Designing a minibinder for an NADPH-dependent FMN reductase

The target is an NADPH-dependent FMN reductase from Thermotogales.

Target sequence: MKSIVIFYSLDGHTKFVAELLAQELTADLVELELVKPFPMKGFKKYFWCGKSSVFREKPALKTKIPNLQEYDLIVIGTPVWAGNCASPINTLLSIMSNEQKLQGKKVGIVVTNGGGTIKRCVKQIKEALQNNEFLEPLHFVNPSKEDKDEIIKKIREWVQAVN

Starting binder: EEDDEFSEEEFEEMVAFVEAMLRRAEEDGNERVEDMRRRFRRVMREGGRADAQTYLMALIAYLFKYFQ

Folding the sequences together gives this model.
């Protein structure tokens, strides 16, 4: 099974779990980078990140997305911003559905957040990538504060269920 | 330092963002939404632009964290 993990991370939490998941899957790993990065701290982070996410903006990606037709499993990793996926994921979803017209794939979703619901974020991704098979979402609350062994155990259980 | 000047357009974007987030929080059953709307309306009516901006910034920080 040829797998890829594509993720966005502002402050490293999503990157941490995405890297561990890619190791367990023996997957290719792609981090989304923006032409214009978001602020990492303060009120500007809350406002610009939140606004971009709530209004479904599609910031330009510096990262080139590989031909995803070559993969059997595509995993999308995102933090939750204002209830949605982070806005760089909007650009990825548009590439996957509109440019590559991806269908008939297994799609995984990895979400990191601070304890709120992930329902809107997951629904957003599923609606953008209809005609694909979605695995159970893999969710981590504040992964930097969790026991690393528990994170790895949860990842391994999820990977076993994929097969 | 976070009291930087915001353009009229940016201020209106802050209002629109807060309104969208309050609607979402209300759908989730957040019990504070009606109070937050009342306070915002009062500040807009009775306070100056700086007071309204200060309250909007507090709401944005709260709502962003609420939905993390």
């Amino acid at each position: 099974m040829k797998s890829i993990v594509i993720f966005y991370s502002l402050d490293g939490h999503t990157k941490f779990v995405a890297e561990l998941l890619a190791q367990e899957l023996t997957a290719d790993l792609v981090e989304l980078e923006l032409v214009k990065p978001f602020p990492m701290k303060g009120f500007k982070k809350y406002f610009w990140c939140g606004k971009s996410s709530v209004f479904r903006e599609k910031p330009a990606l510096k990262t080139k997305i590989p031909n995803l037709q070559e993969y059997d499993l595509i995993v999308i990793g995102t933090p939750v911003w204002a209830g949605n996926c982070a806005s760089p994921i909007n650009t990825l979803l548009s590439i996957m559905s509109n440019e590559q017209k991806l269908q008939g794939k297994k799609v995984g979703i990895v979400v990191t957040n601070g304890g709120g619901t992930i329902k809107r974020c997951v629904k957003q991704i599923k609606e953008a990538l209809q005609n694909n098979e979605f695995l159970e979402p893999l969710h981590f609350v504040n992964p930097s504060k969790e026991d690393k062994d528990e994170i790895i155990k949860k990842i391994r259980e999820w990977v076993q269920a994929v097969n | 330092e976070e009291d930087d000047e915001f353009s009229e357009e940016e201020f209106e974007e802050m209002v629109a963002f807060v309104e969208a987030m309050l609607r979402r929080a209300e759908e989730d059953g957040n019990e504070r939404v009606e109070d937050m709307r009342r306070r915002f309306r009062r500040v807009m009516r009775e306070g100056g632009r700086a007071d309204a901006q200060t309250y909007l910034m507090a709401l944005i920080a709260y709502l962003f964290k609420y939905f993390q």

Every structure and binding effect here is a computed prediction, not an experimental finding.

1. Problem: How do arginine in place of the binder's Glu13, aspartate in place of Arg24 and tryptophan in place of Gln68 affect recognition? Solution: Predicted recognition suffers badly. Asp24 forms salt bridges with target Arg56 and Arg120, but gives up hydrogen bonds to Asn84 and the Ala82 backbone. Arg13 leaves target Lys51, and Trp68 shifts a backbone hydrogen bond from Gly116 to Gly114. The starting design remains the baseline.

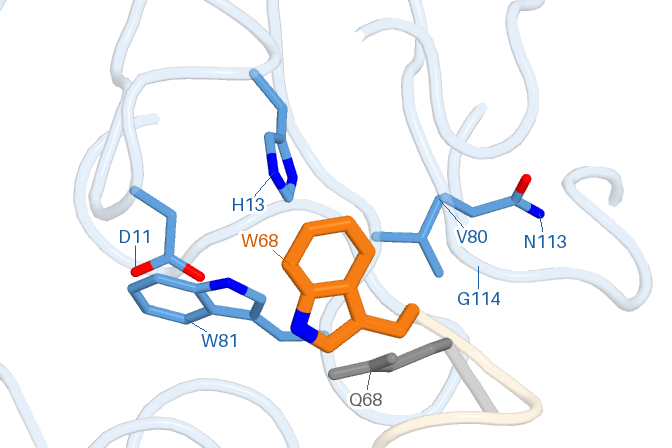
Tryptophan in place of Gln68 near target Trp81, Asn113 and Gly114, with the old side chain gray, the new one orange and target residues blue. Only one of the repeated predictions is pictured each time, with dashes for its possible hydrogen bonds; the text follows the consensus of the predictions, so the two can differ.

2. Problem: Lysine in place of both Arg24 and Phe64, with methionine in place of Gln68: good idea or bad? Solution: Bad; predicted binding drops steeply, and no reliable pose emerges. Phe64, on the binder's third helix, normally rests against target Tyr46, Cys49, Gly50 and Trp81, a patch probably ill suited to a charge.

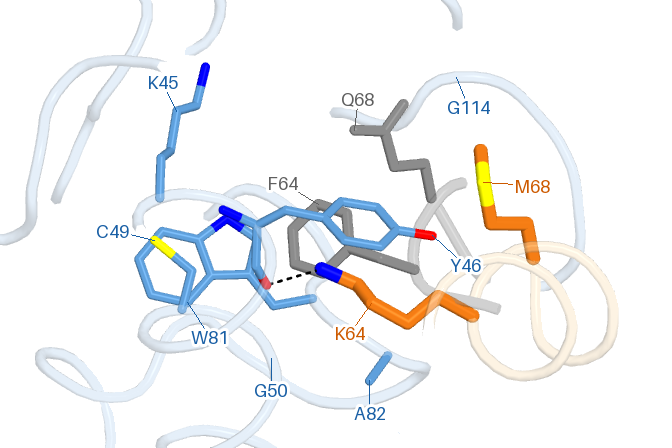
Lys64 and Met68 with target Tyr46, Cys49, Trp81 and Gly114.

3. Problem: Which way do leucine in place of Ala16, valine in place of Phe64 and tryptophan in place of Phe67 push binding? Solution: Sharply downward in the prediction, again without a trustworthy pose. Valine may be too small to replace a ring against the target's aromatics, though any of these substitutions could be responsible.

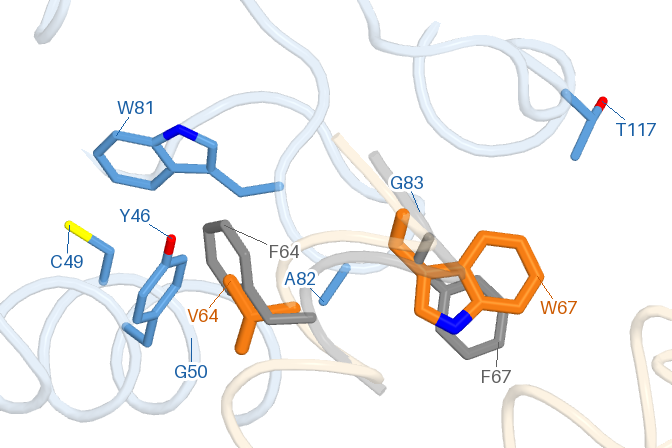
Trp67 and Val64 with target Tyr46, Trp81, Ala82 and Gly83.

4. Problem: Which is predicted to bind more tightly, the baseline or a candidate with leucine in place of Met21, proline in place of Phe67 and asparagine in place of Gln68? Solution: The baseline is predicted to, by far; the candidate's placement is uncertain. Phe67 makes a backbone hydrogen bond with target Gly83, and proline, which lacks an amide hydrogen, may distort this helix end.

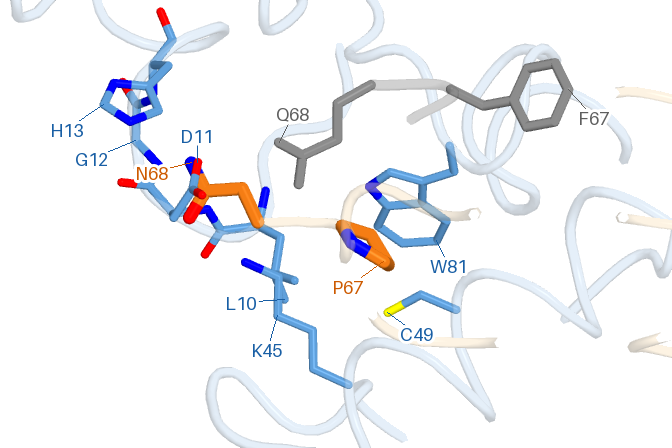
Asn68 and Pro67 laid onto the baseline's pose, with target Asp11, His13 and Trp81.

5. Problem: Do isoleucine in place of Met21, valine in place of Met57 and leucine in place of Phe67 help or harm the interface? Solution: Modelled binding suffers, and the binder shifts. Ile21 keeps target Val54 but loses Ala82, Val57 stays on Phe43, and Leu67 loses Gly83. The binder's Arg24 also drops its hydrogen bond to Ala82.

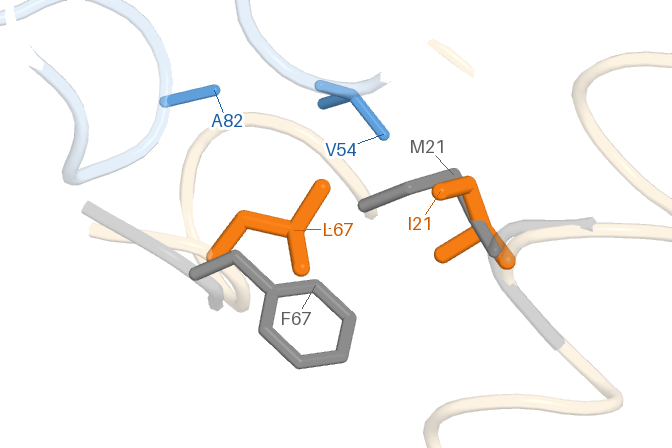
Leu67 and Ile21 with target Val54 and Ala82, the old binder laid onto the new pose.

6. Problem: How does aspartate in place of Glu27 compare with the baseline? Solution: Predicted binding is on a par. The shorter acid only grazes target Arg120, suggesting that Glu27's salt bridge there is dispensable, perhaps because the binder's Asp28 also pairs with that arginine. The baseline stands.

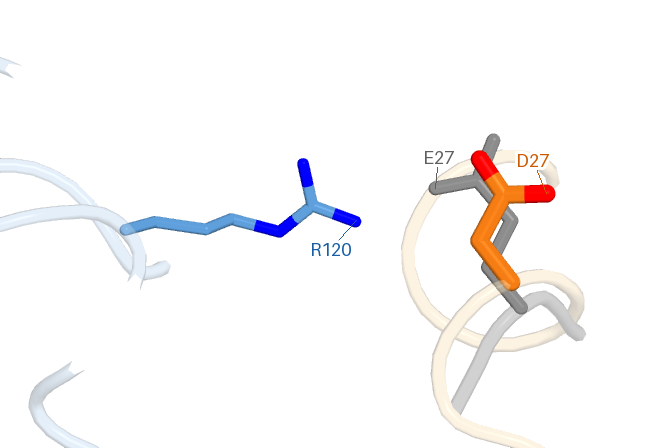
Aspartate in place of Glu27 beside target Arg120.

7. Problem: What do methionine in place of Arg24 and tryptophan in place of Asp28 do to recognition? Solution: Computed recognition suffers greatly. Trp28 lies against target Gly83, Thr117 and Arg120 but cannot form a salt bridge, while Met24 loses the hydrogen bonds to Ala82 and Asn84. Greasy contact seems a poor trade for these polar links.

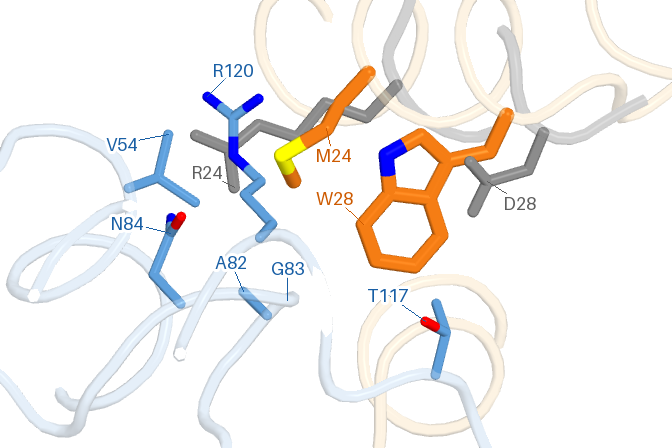
Met24 and Trp28 with target Ala82, Asn84, Thr117 and Arg120.

8. Problem: Is lysine in place of Phe17 a good idea or a bad one? Solution: A bad one; predicted binding drops. Phe17, on the binder's first helix, covers target Gly50, Lys51 and Val54. Lysine keeps only Val54 and the binder slides, plausibly because this surface prefers a broad ring to a positive charge near Lys51.

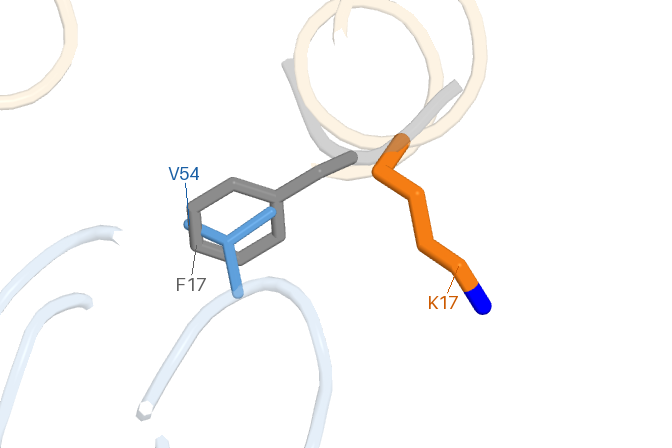
Lysine in place of Phe17 beside target Val54, the old binder laid onto the new pose.

9. Problem: In which direction does valine in place of Met57 push binding? Solution: Downward, in the model. Both residues touch target Phe43, so the contacts alone do not explain it. Methionine's long, flexible chain may simply fit the ring better.

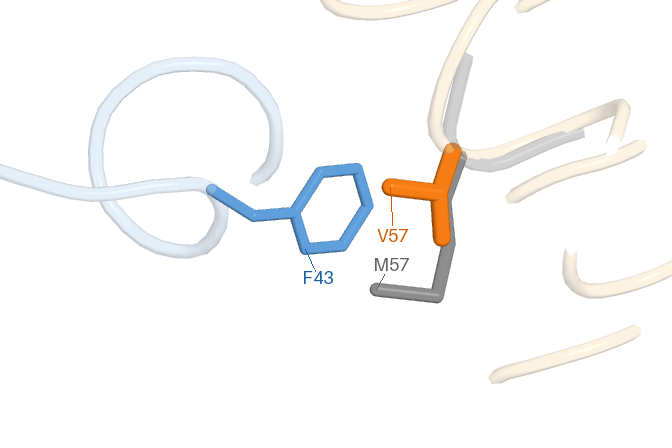
Valine in place of Met57 beside target Phe43.

10. Problem: Which is expected to hold the target better, the baseline or a candidate with valine in place of Phe6, tyrosine in place of Arg24 and isoleucine in place of Met57? Solution: The prediction favors the baseline. Ile57 still meets target Phe43, but Val6, in a binder loop, lets go of it. Tyr24 leans on target Val54 and Arg120 without arginine's hydrogen bonds, and the binder's salt bridges to Arg120 disappear.

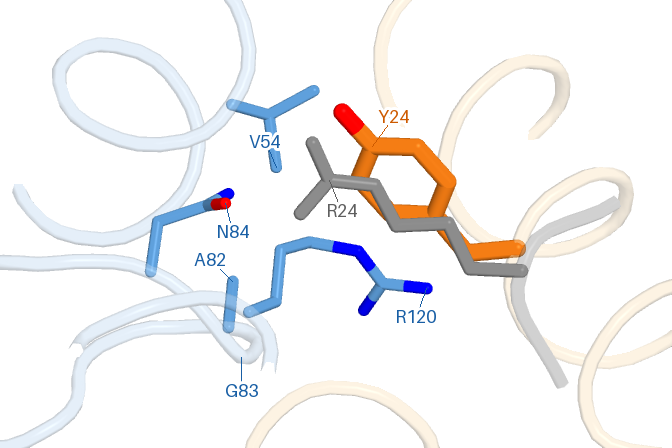
Tyrosine in place of Arg24 with target Val54, Ala82, Asn84 and Arg120.

11. Problem: Does valine in place of Met21 help or harm the interface? Solution: Predicted binding suffers. Methionine reaches target Val54 and Ala82, whereas valine merely brushes Val54. The binder gains a salt bridge from Glu10 to target Lys44 but loses Arg24's hydrogen bond to Ala82. A short, branched side chain seems a poor fit here.

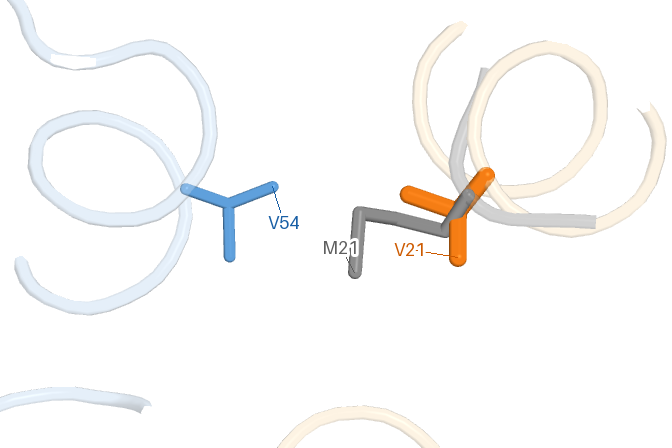
Valine in place of Met21 beside target Val54, the old binder laid onto the new pose.

12. Problem: How does isoleucine in place of Ala61 measure up? Solution: Predicted binding improves. Alanine touches only target Tyr46, while isoleucine also reaches Phe43, probably filling spare room beside these rings. This candidate becomes the baseline.

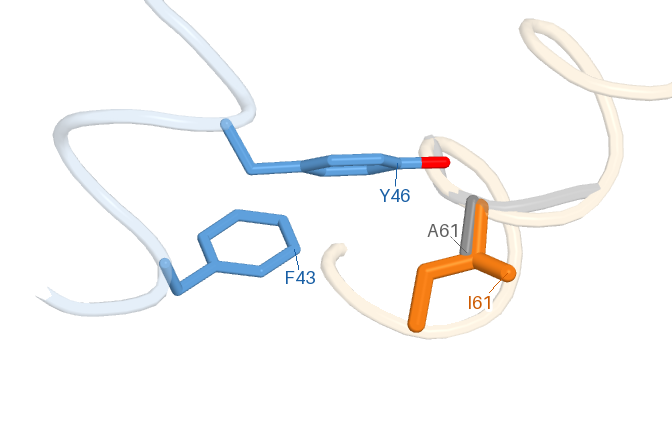
Isoleucine in place of Ala61 with target Phe43 and Tyr46, the old binder laid onto the new pose.

13. Problem: How do tyrosine in place of Phe17 and asparagine in place of Gln68 affect recognition? Solution: Modelled recognition improves. In the current baseline, Phe17 touches target Phe47, Lys51 and Phe55; tyrosine adds Gly50 and Val54. Gln68 only skims target Arg120, whereas Asn68 hydrogen-bonds with Asn113, Gly114 and Gly116, largely through backbone atoms, which glycine-rich loops leave accessible. Either substitution could drive the gain, and both carry forward.

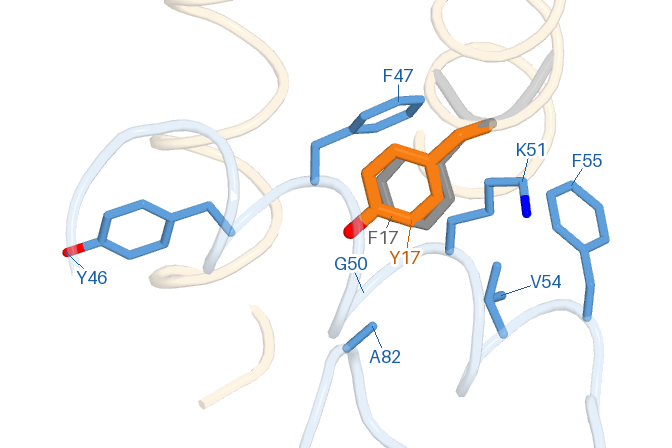
Tyrosine in place of Phe17 with target Phe47, Gly50, Lys51, Val54 and Phe55, the old binder laid onto the new pose.

14. Problem: Arginine in place of Glu13, valine in place of Ile60 and methionine in place of Phe67: good idea or bad? Solution: Bad; expected binding falls a long way. Val60 and Met67 keep their predecessors' partners, but the binder's Asn68 loses a hydrogen bond to target Gly114. Arg13 again leaves target Lys51, possibly through charge repulsion.

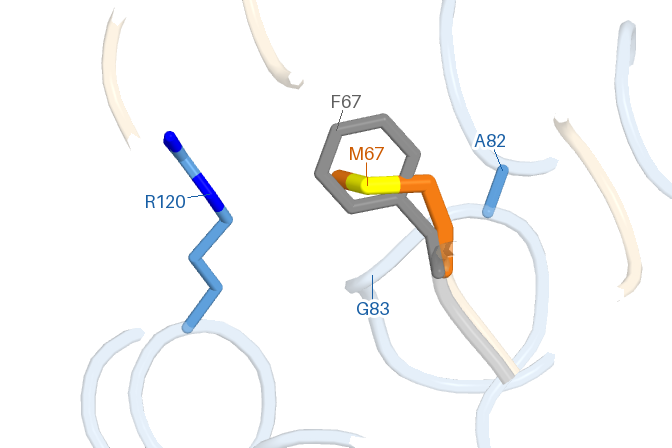
Methionine in place of Phe67 with target Ala82, Gly83 and Arg120.

15. Problem: Which way do leucine in place of both Glu13 and Met21, and glutamine in place of Arg24, push binding? Solution: Upward, by prediction. Leu13 extends hydrophobic contact to target Phe47 and Trp48, and Leu21 keeps Val54, though not Ala82. Gln24 preserves the hydrogen bonds to Ala82 and Asn84 without putting a positive charge beside Arg120. The binder's Tyr17 also gains a hydrogen bond to the backbone of target Tyr46. Credit cannot be divided, and all three substitutions join the baseline.

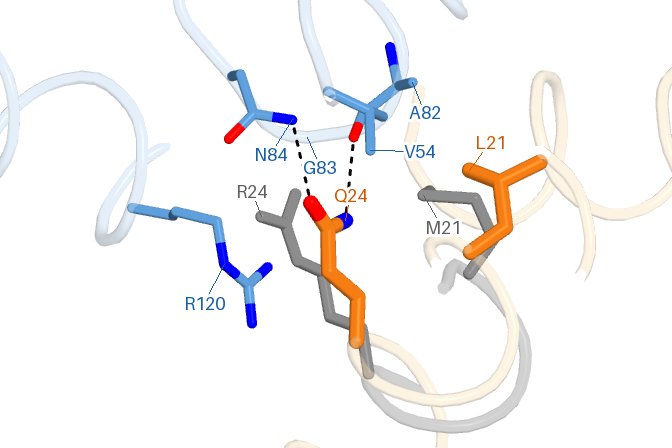
Gln24 and Leu21 with target Val54, Ala82, Asn84 and Arg120.

16. Problem: Which is predicted to bind more tightly, the baseline or a candidate with tryptophan in place of Met14 and tyrosine in place of Phe67? Solution: The baseline, by a wide computed margin. Both new residues keep the old partners, yet the binder's Phe6 loses target Phe43 and its Ile60 loses Phe47. Bulky Trp14, on those same rings, may crowd its neighbours out.

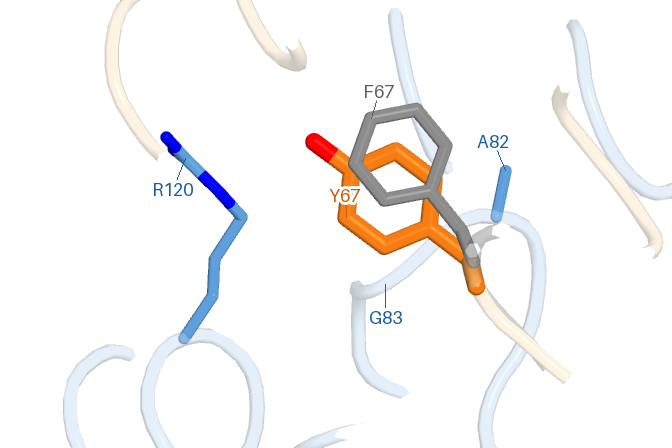
Tyrosine in place of Phe67 with target Ala82, Gly83 and Arg120.

17. Problem: Do lysine in place of Arg41, glutamate in place of Asp51 and arginine in place of Lys65 help or harm the interface? Solution: Neither; predicted binding holds. Binder positions 41 and 51 make no lasting target contact, and Arg65 adds a hydrogen bond to target Tyr46 without evident benefit. The baseline is unchanged.

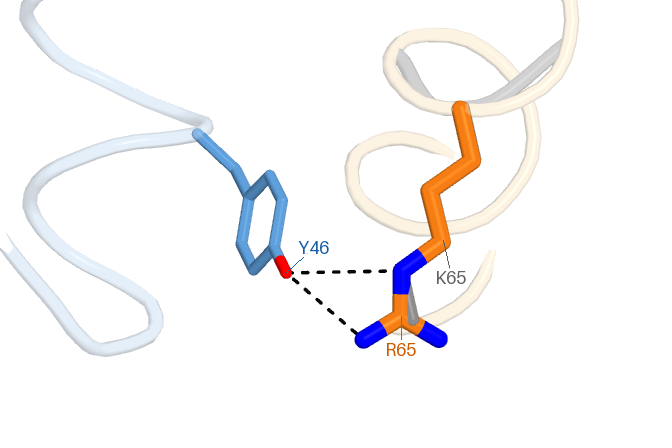
Arginine in place of Lys65 beside target Tyr46.

The best design is candidate 15, carrying Leu13, Tyr17, Leu21, Gln24, Ile61 and Asn68. It is predicted to bind far better than the start, with a confidently modelled interface.

Final binder: EEDDEFSEEEFELMVAYVEALLRQAEEDGNERVEDMRRRFRRVMREGGRADAQTYLMALIIYLFKYFN

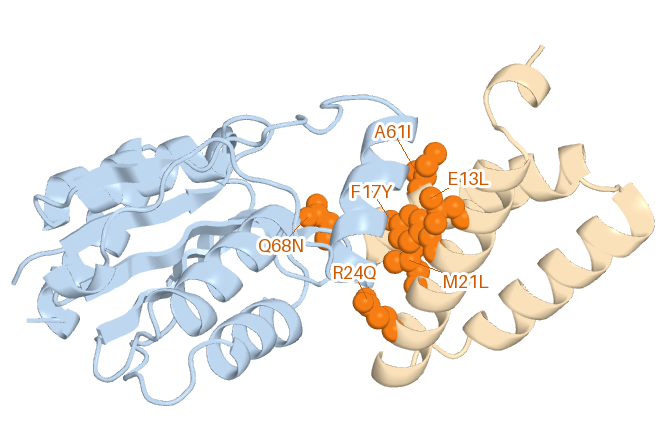
The final complex, with the target pale blue, the binder pale orange and side chains that differ from the start as orange spheres.

The predictions favor hydrophobic cover for the target's Phe43, Tyr46, Phe47 and Trp48, supplied by the binder's Phe6, Leu13, Met14, Met57, Ile60, Ile61 and Phe64. They also favor a ring at binder position 17 and leucine or methionine at 21, both against target Val54. Phenylalanine looks safest at 64 and 67, although neither was replaced alone.

Along the target's loops, the predictions favor polar partners: a neutral hydrogen-bonding residue at binder position 24 for Ala82 and Asn84, and asparagine at 68 for Asn113 through Gly116. An acid at 28 pairs with target Arg120. They disfavor lysine at 17 and valine at 21 or 57 and, less certainly because other substitutions came along, arginine at 13, tryptophan at 14 and greasy side chains at 24 or 28.